# A minibinder against a bacterial alpha/beta hydrolase

A tyrosine stands on a helix of this bacterial alpha/beta hydrolase, its ring flanked by leucines, a valine and a phenylalanine. Nearby runs a beta strand with backbone groups available for pairing, and a 69-residue minibinder is modelled across both features. All structures and binding outcomes here are computer predictions, not measurements.

Target sequence: MNAEVILKKEKLQIENIPAVFYGEDSEKLYLFVHGKLSKKEEAENFANIAVNAGYQVLSFDLPEHGERKNHPYKCTVQNGVHDLTVIHEFIKNKFASISLYACSLGAYFSLVAYPRRLNFSILVS

Starting binder: MESYELRIPKSKIEIEEDKEKNTLILRLKDSGIEAVLDKKDIDDDMDFYREGNEIIQRYGDDVLRVIAE

Computed backbone of the complex, before any changes:
Amino acid sequence: MNAEVILKKEKLQIENIPAVFYGEDSEKLYLFVHGKLSKKEEAENFANIAVNAGYQVLSFDLPEHGERKNHPYKCTVQNGVHDLTVIHEFIKNKFASISLYACSLGAYFSLVAYPRRLNFSILVS
Amino acid sequence: MESYELRIPKSKIEIEEDKEKNTLILRLKDSGIEAVLDKKDIDDDMDFYREGNEIIQRYGDDVLRVIAE
């Protein structure tokens, strides 16, 4: 018999970016960046796995998605990268480990932002 | 129109093609980034494909090249 564990969920705003934490406080964070036509809650299935592995998960709505669907802030690469920079500044000193899981549109924005805004090293040899 | 490049050593990136799920998965080892590119999301506004050692991703008029070298 498998017991279904209810995933802790805490909504917040990060500089007017709608976001949600999944799981209990942890030193390890997964940042989830959702795909096209989706929203921050796309992370729930991923979060069930990651939380069981000891992570906390943070997800947020991209421009024009989720709670921002009717907002005038357009889903451009510039705005998506800006939002990722805001999120990174929020998390960068709060966790011992930060990993990122990104889907399609979220993957595009994350890979554009990575060498310039997320402060992760990418070595060219 | 914007053009972006991410050059990364082959030893620092894994590229997995999952034919059953019709996805390309890029795992950047040093940063802990996992990018999942699902071909069901390809439309007039988004595309991606592999060309040799590169993954090309298009969003609108903008292009991102991830180059494993």
């Amino acid at each position: 018999m498998n017991a279904e564990v209810i995933l802790k969920k805490e909504k917040l705003q990060i500089e007017n970016i709608p976001a949600v934490f999944y799981g209990e406080d942890s030193e390890k964070l997964y940042l989830f960046v959702h795909g096209k036509l989706s929203k921050k809650e796309e992370a729930e299935n991923f979060a069930n796995i990651a939380v069981n592995a000891g992570y906390q998960v943070l997800s947020f709505d991209l421009p024009e998605h989720g709670e921002r669907k009717n907002h005038p802030y357009k889903c451009t690469v510039q705005n998506g990268v800006h939002d990722l920079t805001v999120i990174h500044e929020f998390i960068k000193n709060k966790f011992a480990s930060i990993s990122l899981y990104a889907c399609s549109l979220g993957a595009y924005f994350s890979l554009v932002a990575y060498p310039r805004r997320l402060n992760f090293s990418i070595l060219v040899s | 129109m914007e053009s972006y490049e991410l050059r990364i050593p082959k030893s620092k990136i894994e590229i997995e093609e999952d034919k059953e799920k019709n996805t390309l998965i890029l795992r950047l080892k040093d940063s802990g980034i996992e990018a999942v590119l699902d071909k069901k999301d390809i439309d007039d506004d988004m595309d991606f494909y592999r060309e040799g050692n590169e993954i090309i991703q298009r969003y609108g008029d903008d292009v991102l090249r991830v180059i494993a070298e």

The tyrosine is the target's Y108, approached by the binder's Q57, Y59 and L64. The binder's fourth strand pairs with the target's backbone at L100, A102 and S104, while binder D43 forms a salt bridge with target K36. Each candidate changes the binder and is compared with the reference, the best design so far.

## The helical face and its surroundings

The binder with G60L is predicted to be far weaker than the reference. G60 lies in a binder loop with no lasting target contact, and the variant cannot be placed reliably, so contacts offer no explanation. Glycine permits backbone angles that leucine resists, and this turn may need them.

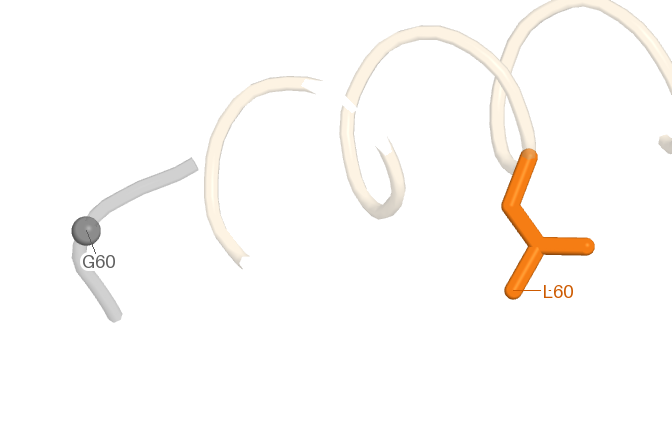
G60L laid onto the reference pose, with no target residue close enough to draw; close-ups show old side chains in gray, new ones in orange and target residues in blue. These views use one predicted model apiece and draw its polar contacts as dashes; the text counts only contacts that most of the models share.

For D62K, predicted binding worsens sharply. D62, on the binder's seventh strand, only grazes the target's V77 and Y108, and the lysine version has no dependable pose. Such light contacts do not explain the loss, though reversing the charge could disturb the binder locally.

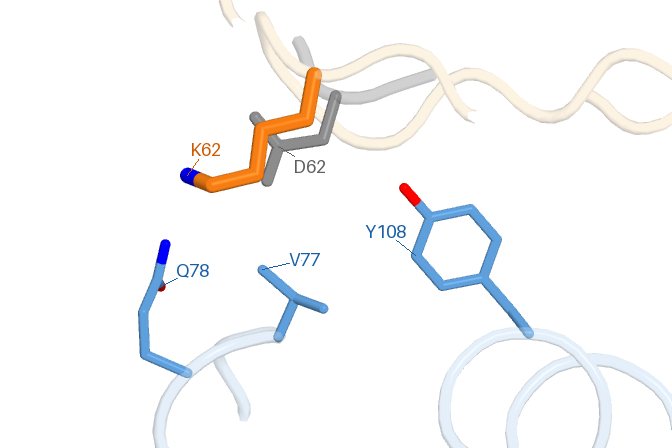
D62K laid onto the reference pose, near the target's V77, Q78 and Y108.

D30L with L64H signals a large predicted loss of affinity. The binder's loop residue D30 just brushes target S121, whereas L64, on the seventh strand, nestles against the target's Y108, L111 and V112. No convincing complex emerges. A polar histidine seems ill suited to that greasy patch, but the two changes cannot be separated.

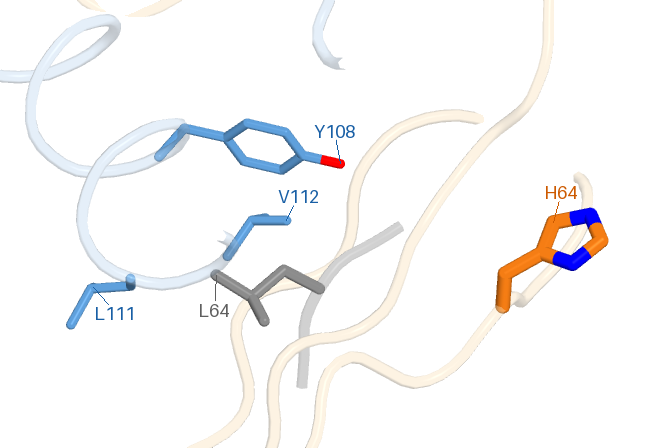
L64H laid onto the reference pose, with the target's Y108, L111 and V112.

With L28N, predicted binding weakens greatly. L28 reaches from the binder's third strand to rest on target L111, and with asparagine the placement becomes uncertain. The two side chains are similar in size, which suggests that nonpolar character is what matters here.

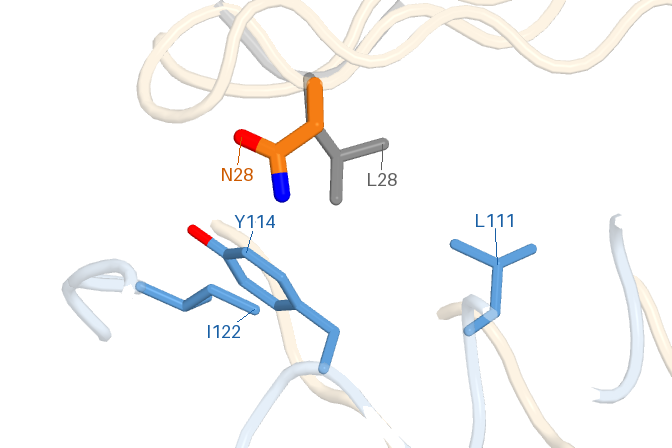
L28N laid onto the reference pose, beside the target's L111, Y114 and I122.

Applied together, R58I and D62M are predicted to be highly detrimental. R58, on the binder's sixth strand, skims target Y108, as D62 does, and the variant yields no trustworthy pose. Both candidates that replace D62 fare badly, so the aspartate may matter, although R58I could contribute here.

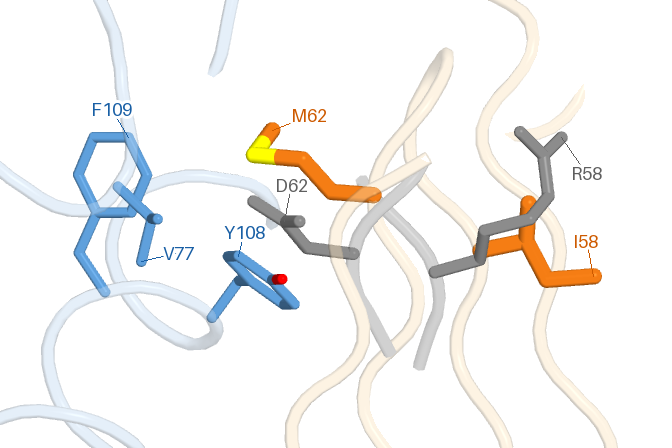
R58I and D62M, with the target's V77, Y108 and F109.

Once L64R is made, the binder is expected to grip far more loosely than the reference. Arginine brings a charge to the spot where leucine meets the target's Y108, L111 and V112, and no reliable arrangement is found. Burying that charge without a partner would probably be costly.

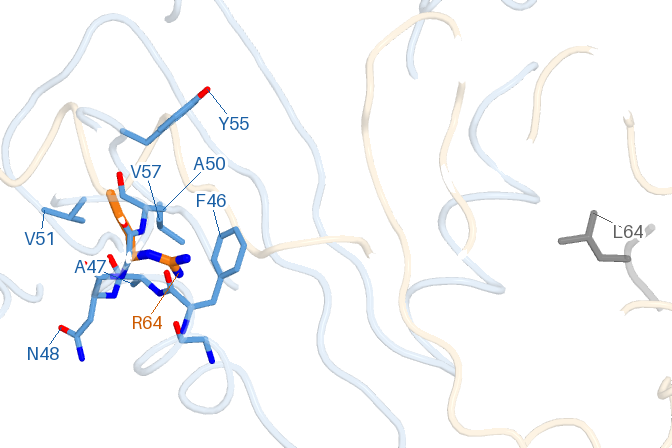
L64R laid onto the reference pose, with target residues including A43, F46, I49 and Y55.

The binder with L37V is a much weaker prospect in the prediction. At this position on its fourth strand, leucine and valine both make only glancing contact with the target's S104 and A107, so the contacts leave the drop unexplained. The shorter, beta-branched valine may fill the space less well.

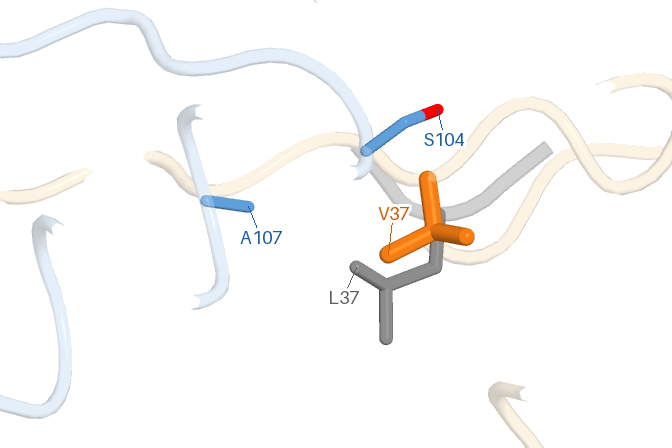
L37V next to the target's S104 and A107.

In the case of Y59R, computed binding worsens greatly. Y59, on the binder's sixth strand, hydrogen-bonds to the backbone of target C75 and lies against L105, Y108 and F109. The arginine variant has no settled pose. Arginine can donate hydrogen bonds, but it is probably a poor substitute for a ring among these hydrophobic neighbors.

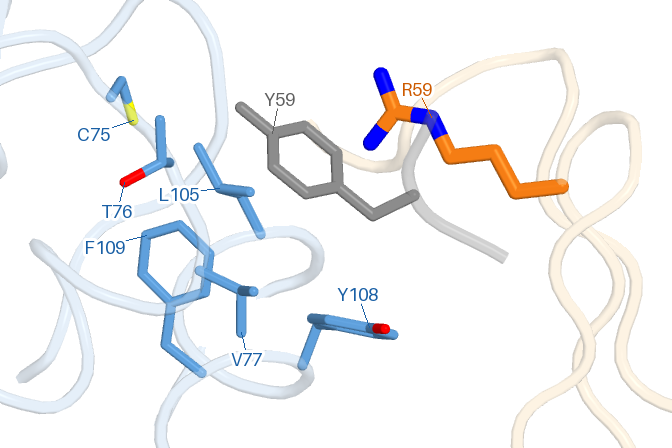
Y59R laid onto the reference pose, among the target's C75, V77, L105, Y108 and F109.

L64Y also points to a steep fall in predicted affinity. The pose shifts, and the tyrosine meets the target's T76 and Q78 instead of Y108, L111 and V112. Binder I33 trades target Y114 for V124, binder Y4 leaves target V112, and binder G32 loses its backbone bond to target L100. Taken with the histidine and arginine candidates, this suggests that position 64 needs a modestly sized aliphatic side chain.

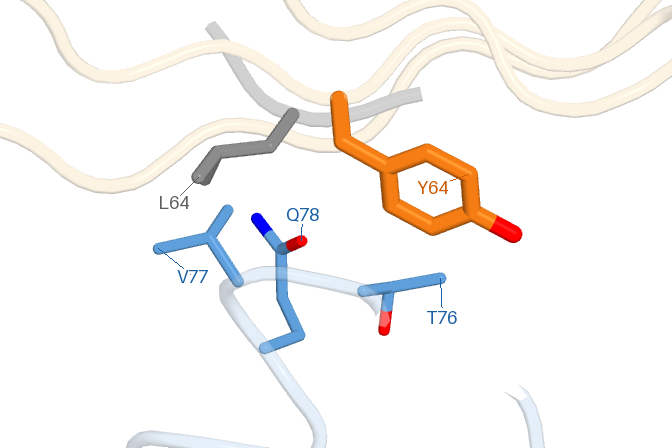
L64Y with the old binder laid onto the new pose, near the target's T76, V77 and Q78.

With V63L, modelled binding falls away sharply. V63, on the binder's seventh strand, has only marginal contact with target Y108, and the leucine variant cannot be positioned with confidence. The contacts give no clear cause; valine's stronger preference for strands is one possibility.

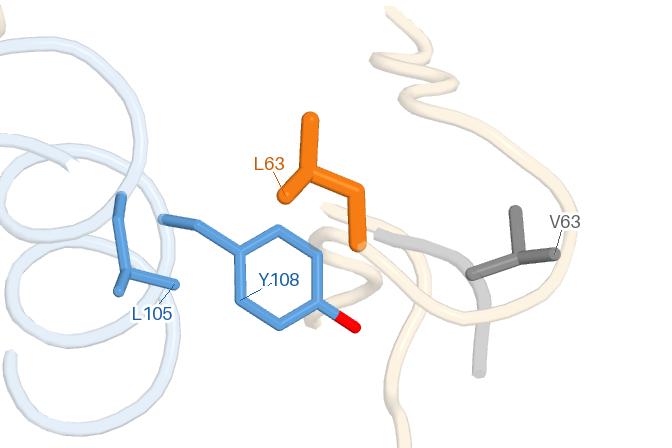
V63L laid onto the reference pose, near the target's L105 and Y108.

R7L is predicted to be very damaging to binding. R7, on the binder's first strand, has no persistent target contact, yet the variant lacks a credible pose. The interface does not account for this, and the arginine may instead support the binder's own structure.

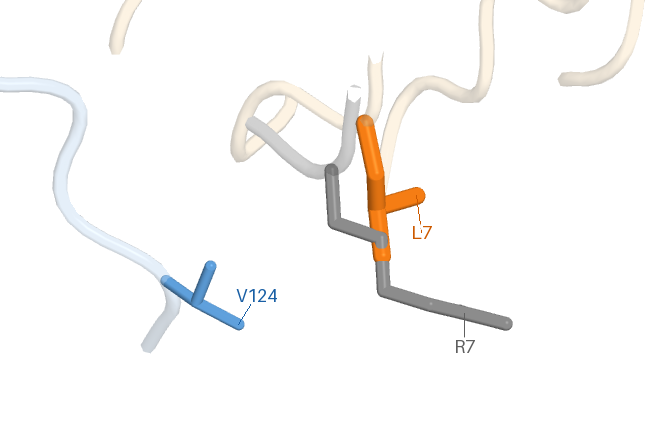
R7L laid onto the reference pose, with the target's V124.

## The paired strand and the S104 loop

Once E34Q and D41Y are made, the predicted grip is looser than that of the reference. On the binder's fourth strand, Q34 keeps the glutamate's backbone bonds to target L100 and A102 and its contact with Y101. In the following loop, Y41 still touches target S104 but lacks the aspartate's hydrogen bond to it.

Elsewhere, binder M46 gains contact with target Y108, binder Y59 reaches target V77, and binder V63 forms a backbone hydrogen bond to Y108. The lost bond to S104 may outweigh these gains, though neither change is tested alone. The starting design remains the reference.

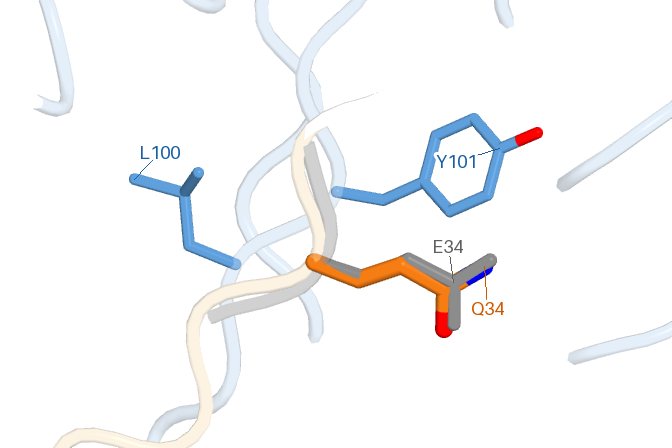
E34Q beside the target's L100 and Y101.

The binder with M46F is predicted to be stronger and becomes the reference. From the fifth strand, phenylalanine meets the same target residues as methionine, K36, S104 and L105, while binder L37 settles against S104. A broad, rigid ring plausibly covers this surface better than a flexible chain.

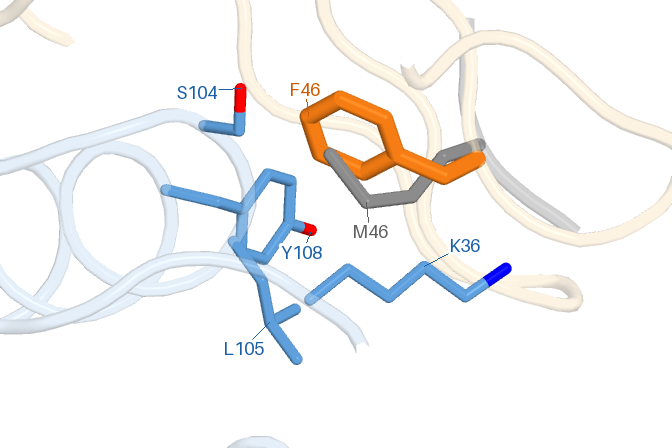
M46F with the target's K36, S104, L105 and Y108.

For V36P, predicted binding worsens drastically. V36, on the binder's fourth strand, leans on target Y101 and forms backbone hydrogen bonds with A102 and S104. With proline, no reliable complex appears. Proline has no amide hydrogen to donate and distorts strands, so it probably breaks the pairing.

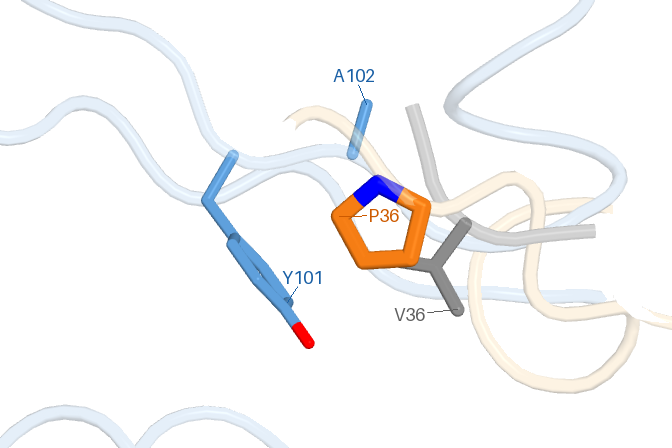
V36P laid onto the reference pose, opposite the target's Y101 and A102.

## Between the strand and the helix

Q57A signals a gain in predicted affinity and joins M46F in the reference. On the binder's sixth strand, alanine still touches target Y108, as glutamine does. The binder's A35, F46 and Y59 gain contacts with the target's A107, Y108 and V77 respectively, although binder D38 loses a backbone hydrogen bond to target S104. Trimming a long polar side chain may let its neighbors close in around the helix.

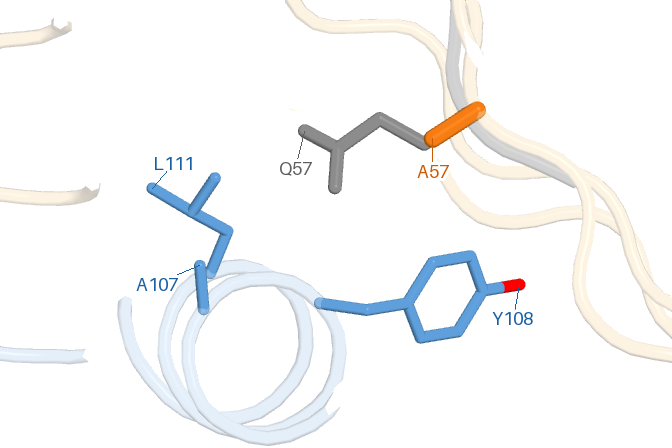
Q57A beside the target's A107, Y108 and L111.

With E34I, predicted binding holds about steady, and the reference keeps its glutamate. Isoleucine preserves the fourth strand's backbone bonds to target L100 and A102 and the contact with Y101, while binder A35 slips from target A107. Since glutamine also keeps that pairing, position 34 appears to work mainly through its backbone.

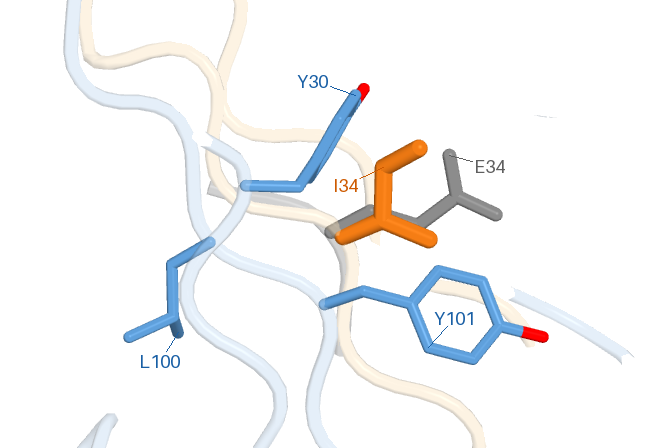
E34I with the target's Y30, L100 and Y101.

Together, E2K and I8F are predicted to be strongly detrimental. Both lie on the binder's first strand. E2 grazes target Q78, and K2 grazes S125 as well. F8 reaches the target's P115 and F120, where I8 has no stable contact. Binder L6 picks up target I122, but binder L28 loses target L111. The new peripheral contacts may come at the expense of a more useful one, though neither change can be singled out.

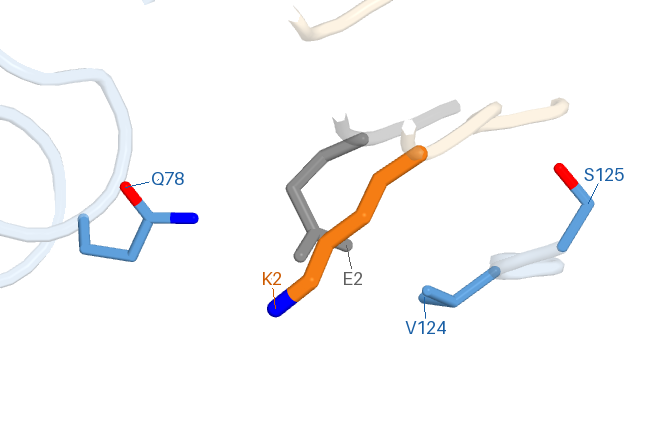
E2K near the target's Q78, V124 and S125.

Once L37F and I55V are made, the binder is expected to grip more tightly than the reference, and both are kept. L37 rests on target S104, whereas F37 extends from the fourth strand across S104, A107, Y108 and L111. Position 55, on the sixth strand, stays clear of the target with either residue. Binder D38 regains its backbone bond to S104, and binder Y59 loses target V77. A need to fill space at position 37 would fit both this result and the loss with valine, but a contribution from I55V cannot be excluded.

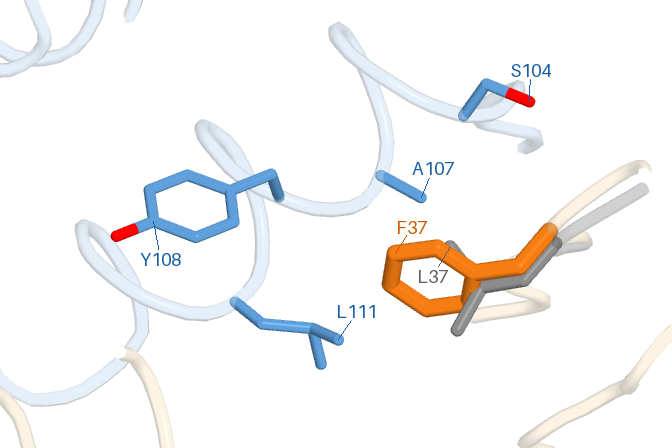
L37F with the target's S104, A107, Y108 and L111.

## What the site asks of a binder

The best design carries L37F, M46F, I55V and Q57A, and its predicted binding is far better than that of the start, with a confidently modelled interface.

Final binder: MESYELRIPKSKIEIEEDKEKNTLILRLKDSGIEAVFDKKDIDDDFDFYREGNEVIARYGDDVLRVIAE

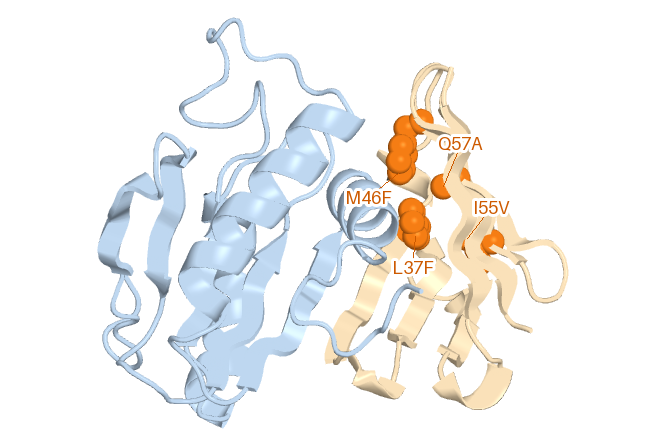
The whole final complex, with the target in pale blue, the binder in pale orange and side chains that differ from the start as orange spheres.

The predictions favor a binder that pairs with the target's strand and encloses Y108 in largely nonpolar side chains. Binder positions 32, 34 and 36 supply backbone bonds to the target's L100, A102 and S104, with either glutamate or isoleucine tolerated at 34. Around the helix, the preferred binder residues are phenylalanine at 46 and probably 37, a small alanine at 57, tyrosine at 59, and leucine at 28 and 64. At the polar edge, the best design retains binder D41 bonded to target S104 and binder D43 paired with target K36.

The predictions disfavor proline in the pairing strand, polar or charged replacements at binder positions 28, 59 and 64, and valine at 37. They also counsel caution with the binder's R7, G60, D62 and V63, which touch the target little in the starting design yet fare poorly in every replacement tried.